Biochemist: The target is Carrier domain-containing protein: MTNDDVRARVREFLAPQLNGQPLADSDDFFALGYVNSLFAMQLALFVEKEFAFALGPADMDFDNFRTVDGLVRLVTSRTAATA

The starting nanobody, numbered sequentially along its chain, is: QVQLVESGGALVQPGGSLRLSCAASGFTVSDYNMRWYRQAPGKEREWVAAIIGWPGYLTYEDSVKGRFTISRDDARNTVYLQMNSLKPEDTAVYYCAAGSEDDWRGYKSESSVDHWGQGTQVTVSS

Structural biologist: All structures and binding effects here are computed, and would need experiments to confirm them.

Biochemist: The first step puts Gly56→Trp and Leu58→Phe into the binder's CDR2. Does that variant bind more tightly than the start?

Structural biologist: No, binding is predicted to be weaker. Both substitutions add aromatic bulk, and losing glycine restricts the backbone, but neither design has a reliable placement on the target, so I can't point to a contact. The start remains the template, the design we build on.

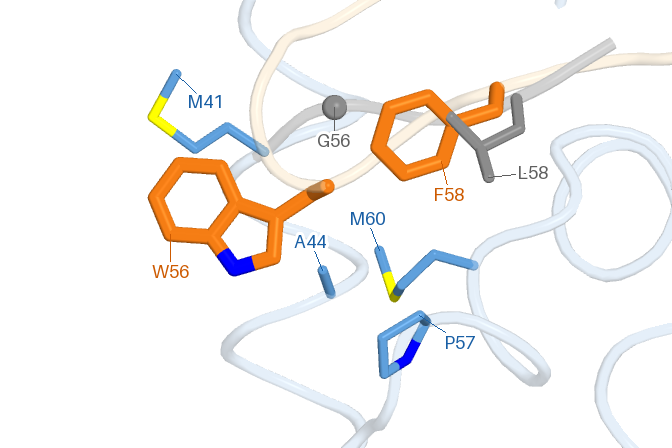
Gly56→Trp and Leu58→Phe near target Met41, Ala44 and Met60, with old side chains gray, new ones orange and target residues blue. Here and below, any dashes link polar atoms that lie close in one sampled model; some don't hold up in repeat predictions, and the text doesn't count them.

Biochemist: What does Glu101→Ile, in CDR3, do to target engagement?

Structural biologist: It is predicted to weaken it. A negative charge gives way to a branched hydrocarbon, but the binding mode is uncertain before and after, so the cause stays open.

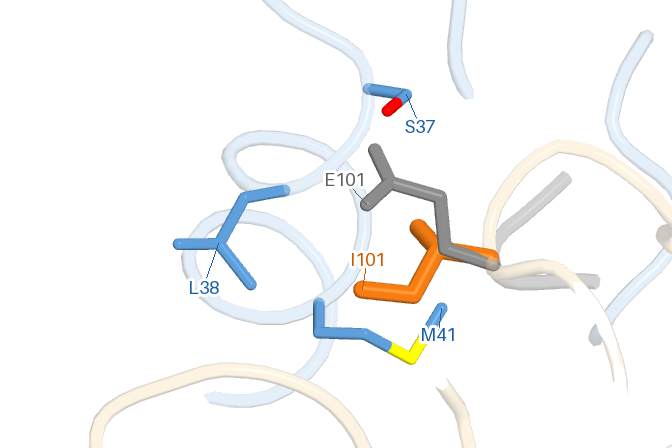
Glu101→Ile near target Ser37, Leu38 and Met41, with the old binder laid onto the new pose.

Biochemist: How would you tag Ile52→Val with Tyr57→Trp: better, worse or tie?

Structural biologist: Worse, by prediction. CDR2 loses a carbon at one position and gains a larger ring at another. With no dependable structure of the complex, I can't blame either one.

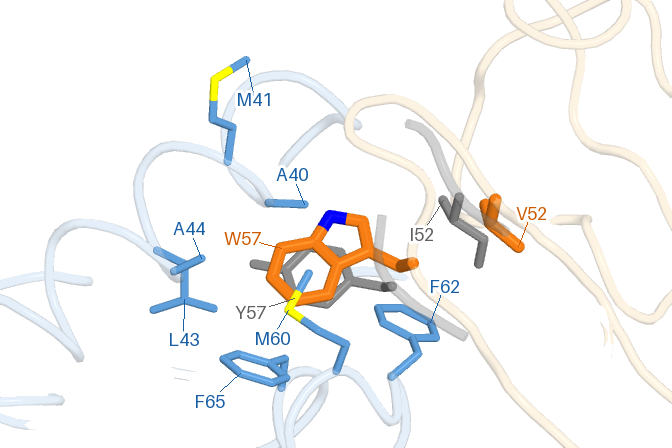
Ile52→Val and Tyr57→Trp, with target residues including Ala40, Met60, Phe62 and Phe65.

Biochemist: I'm thinking about Tyr57→Gly alone. Is it worth it?

Structural biologist: Probably not; binding is predicted to fall. Removing the ring takes away potential packing surface and may loosen CDR2, though that is only chemical inference, since the docking remains unsettled.

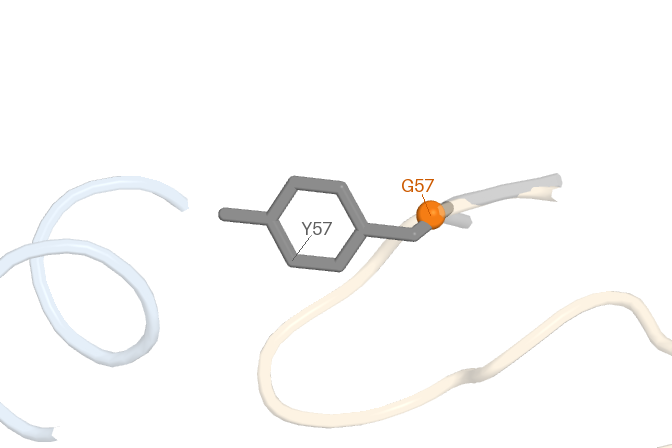
Tyr57→Gly, with the old binder laid onto the new pose and no target residue close enough to draw.

Biochemist: If the binder carried Tyr57→Phe in CDR2 and Tyr107→Ile in CDR3, would binding get stronger?

Structural biologist: No, it is expected to weaken instead. Both positions lose a hydroxyl, and 107 loses its ring too. The modelled complex is too uncertain to say which loss matters.

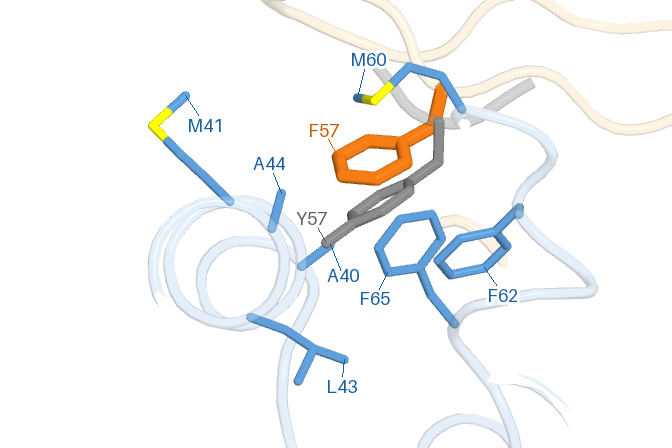
Tyr57→Phe, with target residues including Ala40, Met60, Phe62 and Phe65.

Biochemist: Suppose Pro55→Ile, Tyr57→Trp and Thr59→His were present. Would this be a poorer binder?

Structural biologist: Yes, a poorer one in the prediction. Three CDR2 side chains grow while proline's backbone constraint disappears, and there are no trustworthy contacts to tell those effects apart.

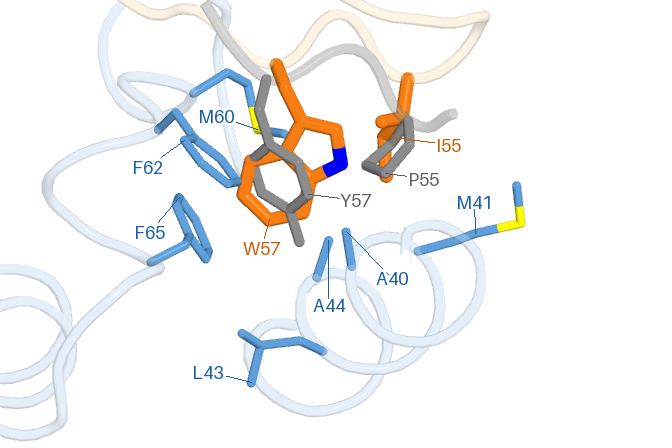
Pro55→Ile and Tyr57→Trp, with target residues including Ala44, Met60 and Phe62.

Biochemist: Does a variant with Pro55→Arg, Tyr57→Phe and Leu58→Lys bind more tightly than the template?

Structural biologist: No, computed binding is weaker. CDR2 gains two long, positively charged side chains, which would be costly to bury, but I can't say with confidence where they sit against the target.

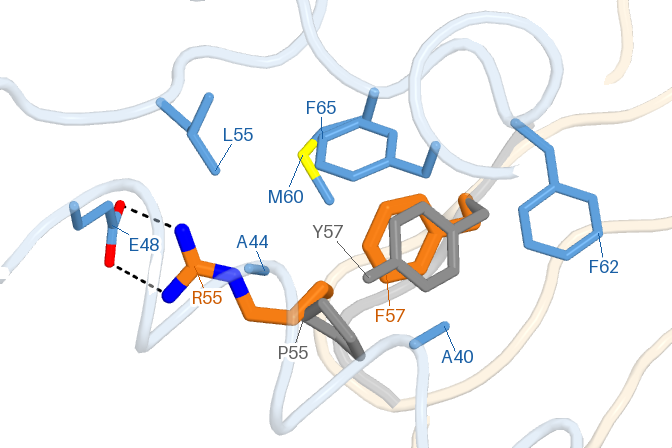
Pro55→Arg and Tyr57→Phe, with target residues including Glu48, Met60 and Phe62.

Biochemist: What do you predict for engagement with just Pro55→Tyr?

Structural biologist: Weaker engagement is predicted, so the start is still the template. A large aromatic replaces a compact, rigid residue and might reshape CDR2, but again no clear binding mode emerges.

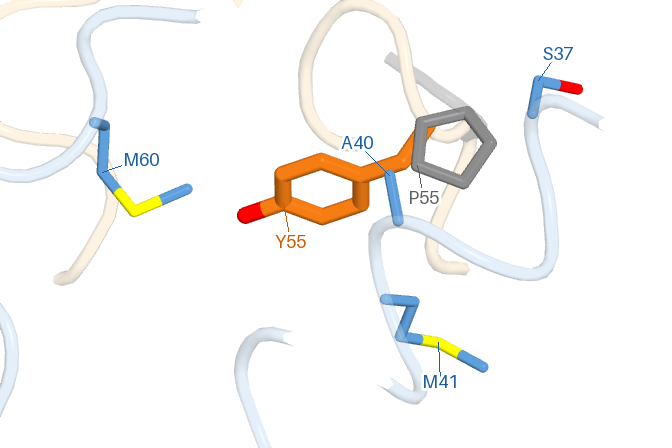
Pro55→Tyr near target Ser37, Ala40, Met41 and Met60, with the old binder laid onto the new pose.

Biochemist: Better, worse or tie for Tyr57→Phe with Trp104→Tyr?

Structural biologist: Far better, as predicted binding goes, and this becomes the template. Where the start has no settled placement, this binder does. Its Phe57, in CDR2, nestles against target Phe30, Ala40, Met60, Phe62 and Phe65, a hydrophobic patch that plausibly suits a ring without a hydroxyl. Its Tyr104, in CDR3, lies against target Phe30, Ser37, Ala40 and Phe62, perhaps fitting where tryptophan is too bulky. The credit belongs to the pair, particularly since Phe57 also appears in two earlier losing combinations.

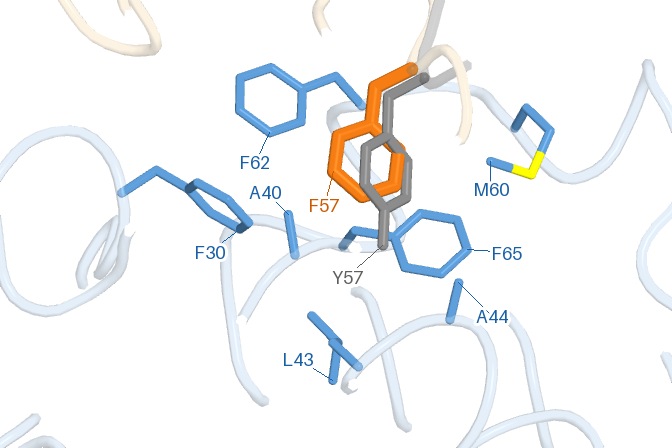
Tyr57→Phe among target Phe30, Ala40, Met60, Phe62 and Phe65.

Biochemist: What about Trp54→Arg and Phe57→Tyr in CDR2, plus Glu101→Ile? Worth it?

Structural biologist: Probably not; binding is predicted to fall sharply. In the template, binder Trp54 rests on target Met41, Phe57 occupies the hydrophobic patch, and Glu101 grazes target Ser37. The variant can no longer be placed reliably. Making two nonpolar contacts more polar is a plausible cause, but the three substitutions aren't separated here.

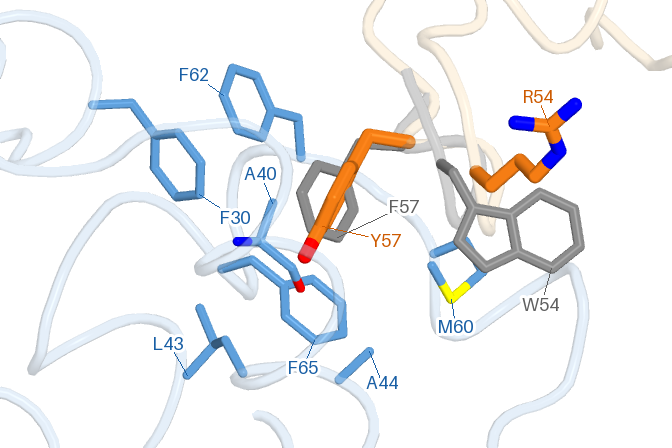
Trp54→Arg and Phe57→Tyr, with the variant laid onto the template's pose near target Phe30, Met60 and Phe62.

Biochemist: With only Phe57→Tyr and Glu101→Ile, would binding get stronger?

Structural biologist: No, it is predicted to weaken. Binder Tyr57 keeps target Ala40, Met60 and Phe62 but loses Phe30 and Phe65. Binder Ile101 gains a backbone-to-backbone hydrogen bond with target Ser37 and touches target Leu38, while binder Asp102 loses its hydrogen bond to that serine. I suspect the added hydroxyl sits poorly in the hydrophobic patch, though this step doesn't isolate it.

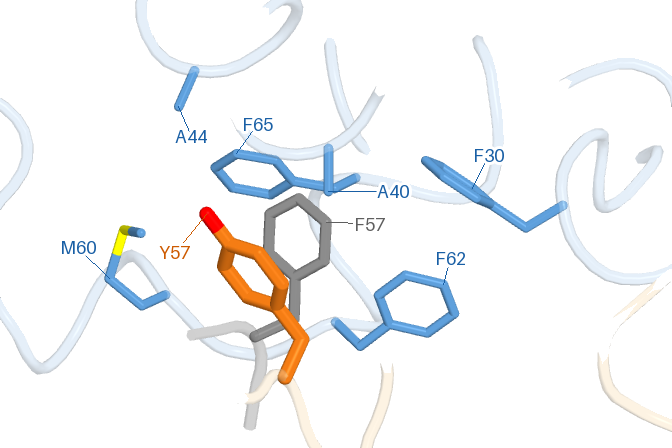
Phe57→Tyr among target Phe30, Ala40, Met60, Phe62 and Phe65.

Biochemist: Suppose we had Ile52→Leu in CDR2 and Arg105→Ala in CDR3. A poorer binder?

Structural biologist: No, it is predicted to be about as good as before, so the template stays. Leucine at 52 meets target Phe62 just as isoleucine does. Binder Arg105 lies along target Phe30, Ala31 and Gly33, whereas alanine reaches only Ala31. That suggests the arginine's extra reach and charge contribute little.

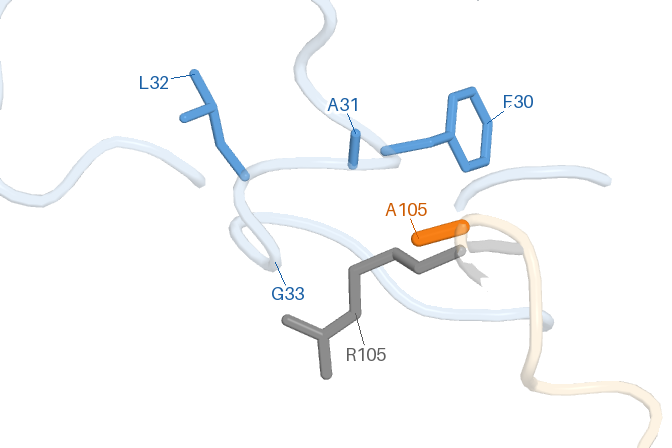
Arg105→Ala beside target Phe30, Ala31, Leu32 and Gly33.

Biochemist: Does Phe57→Leu with Arg105→Leu give tighter binding than the template?

Structural biologist: No, modelled binding is weaker. Binder Leu57 keeps most of the patch but loses target Phe30, while binder Leu105 contacts target Phe30, Ala31 and Phe62. Elsewhere, binder Pro55 comes away from target Ala44 and Met60. The hydrogen bond to target Ser37 passes from binder Asp102 to Glu101, and binder Tyr104 gains one to the backbone of target Val35. Leucine may fill the patch less well than a flat ring, but with so much shifting, that is tentative.

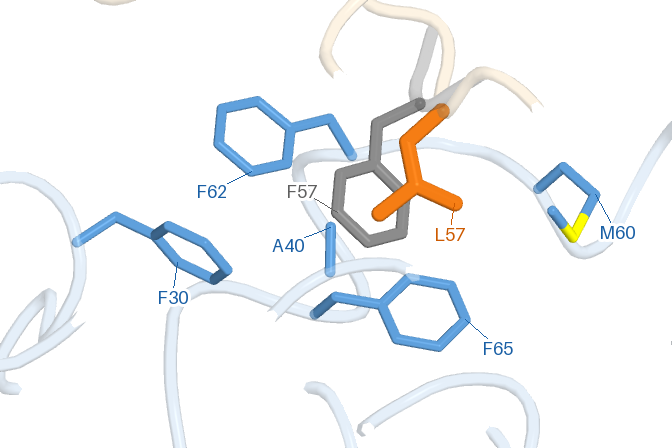
Phe57→Leu among target Phe30, Ala40, Met60, Phe62 and Phe65.

Biochemist: What is the consequence of Pro55→Leu, Phe57→Val and Arg105→Gly for engagement?

Structural biologist: Much weaker engagement is expected. The template's Pro55 touches target Ala44 and Met60, its Phe57 fills the patch, and its Arg105 lies by target Ala31. The variant has no convincing binding mode at all. Valine may be too short to replace the ring, and glycine may loosen CDR3, but any of the three could contribute.

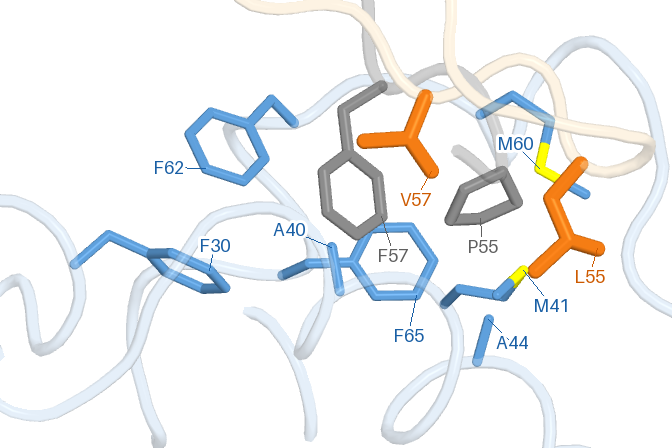
Pro55→Leu and Phe57→Val, with target residues including Phe30, Ala44, Met60 and Phe62.

Biochemist: Tag Ile52→Leu, Glu101→Ile and Arg105→Ala together: better, worse or tie?

Structural biologist: Better in the prediction, and all three enter the template. Binder Leu52 keeps the contact with target Phe62, and Ala105 retains only target Ala31. Binder Ile101 now sits against target Ser37, which the glutamate only brushes. Since the other two substitutions tie as a pair, Ile101 appears to make the difference, perhaps by trading a poorly used charge for packing. The benefit seems to depend on context, because the same substitution hurts the starting design and is present in both recent Tyr57 losses.

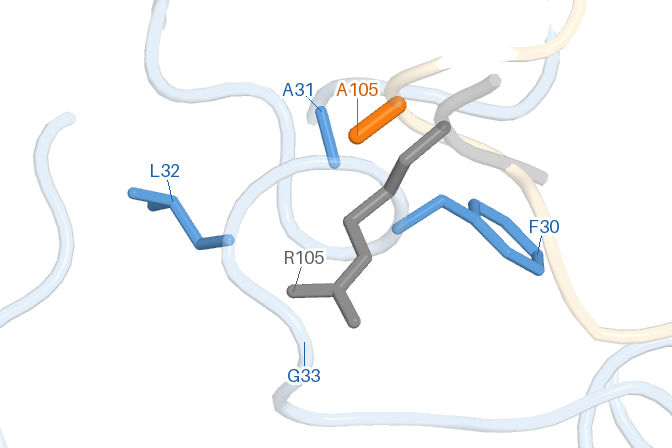
Arg105→Ala beside target Phe30, Ala31, Leu32 and Gly33.

Biochemist: Is Pro55→Ile worth it on this template?

Structural biologist: Probably, yes. A gain in binding is predicted, and it carries forward. Here binder Pro55 touches target Ala40 and Met60, whereas isoleucine touches Ala44 and Met60. Neighbouring binder Trp54 picks up target Ser37 and Leu38, and binder Ile101 exchanges its packing on that serine for a backbone hydrogen bond. Isoleucine may suit this nonpolar surface while letting CDR2 settle differently. Size alone is unlikely to explain it, as earlier variants with larger residues here, isoleucine included, lose in other backgrounds.

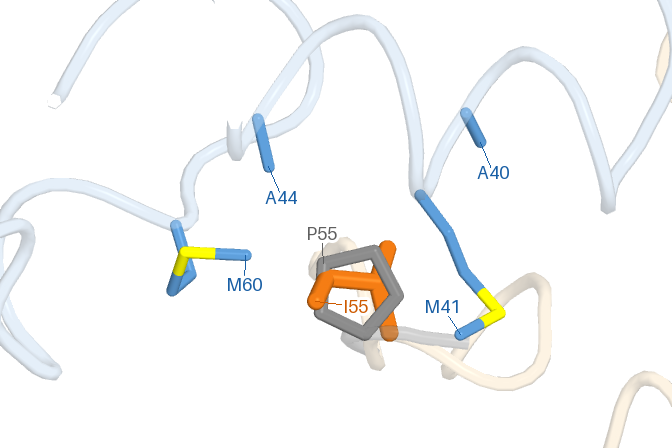
Pro55→Ile near target Ala40, Met41, Ala44 and Met60.

Biochemist: If the binder carried Trp54→Arg, would binding get stronger?

Structural biologist: No, predicted binding stays about the same, and the template keeps tryptophan. Arginine retains target Met41, possibly through its hydrocarbon stem, but gives up target Ser37 and Leu38. Those contacts therefore seem dispensable, and may not be what drives the previous gain.

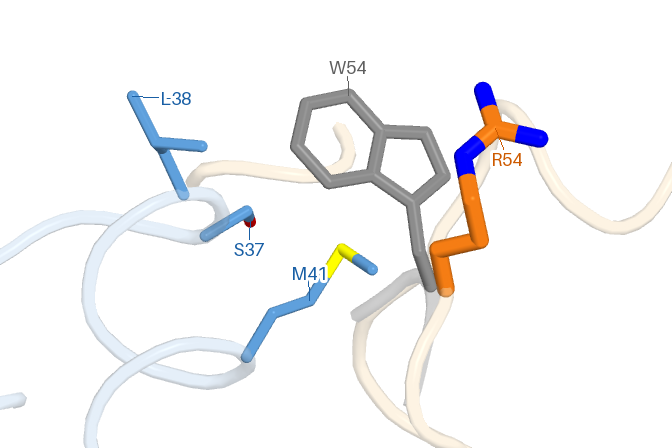
Trp54→Arg near target Ser37, Leu38 and Met41.

Biochemist: Which design comes out best overall?

Structural biologist: The one carrying Ile52→Leu, Pro55→Ile, Tyr57→Phe, Glu101→Ile, Trp104→Tyr and Arg105→Ala. It is predicted to bind far better than the start, with moderate confidence in its interface: QVQLVESGGALVQPGGSLRLSCAASGFTVSDYNMRWYRQAPGKEREWVAAILGWIGFLTYEDSVKGRFTISRDDARNTVYLQMNSLKPEDTAVYYCAAGSIDDYAGYKSESSVDHWGQGTQVTVSS

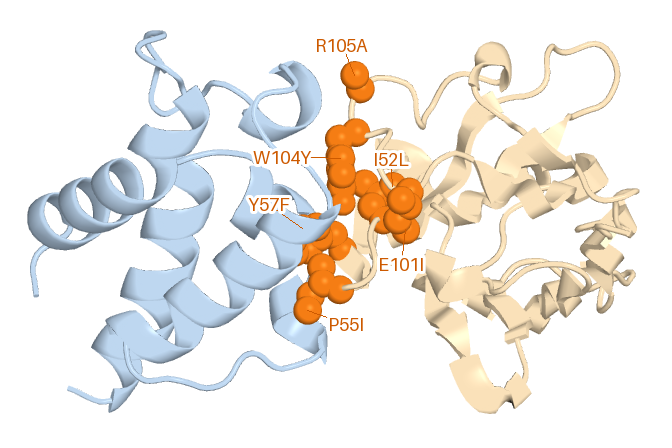
The final complex, with the target pale blue, the binder pale orange and side chains that differ from the start as orange spheres.

Biochemist: So what does this target want from a binder?

Structural biologist: The predictions favor a nonpolar centre: binder Phe57 against target Phe30, Ala40, Met60, Phe62 and Phe65, together with binder Tyr104, which shares target Phe30 and Phe62 and hydrogen-bonds to target Ser37. With that pair present, they favor isoleucine at binder positions 55 and 101. They are less particular elsewhere, accepting leucine or isoleucine at 52, tryptophan or arginine at 54, and alanine or arginine at 105.

Polar contacts surround that centre in the model, though the following aren't tested individually. Binder Leu58 pairs its backbone with those of target Met60 and Phe62, and framework Lys65 forms salt bridges with target Asp61 and Asp63. Binder Asp102 hydrogen-bonds to target Ser37, and binder Tyr107 to target Arg66.

The predictions disfavor every combination that replaces binder Phe57, whether with the more polar tyrosine or the smaller leucine or valine. They also argue against judging a hydrophobic substitution apart from its background, since the isoleucines are expected to help only in designs that already have Phe57 and Tyr104.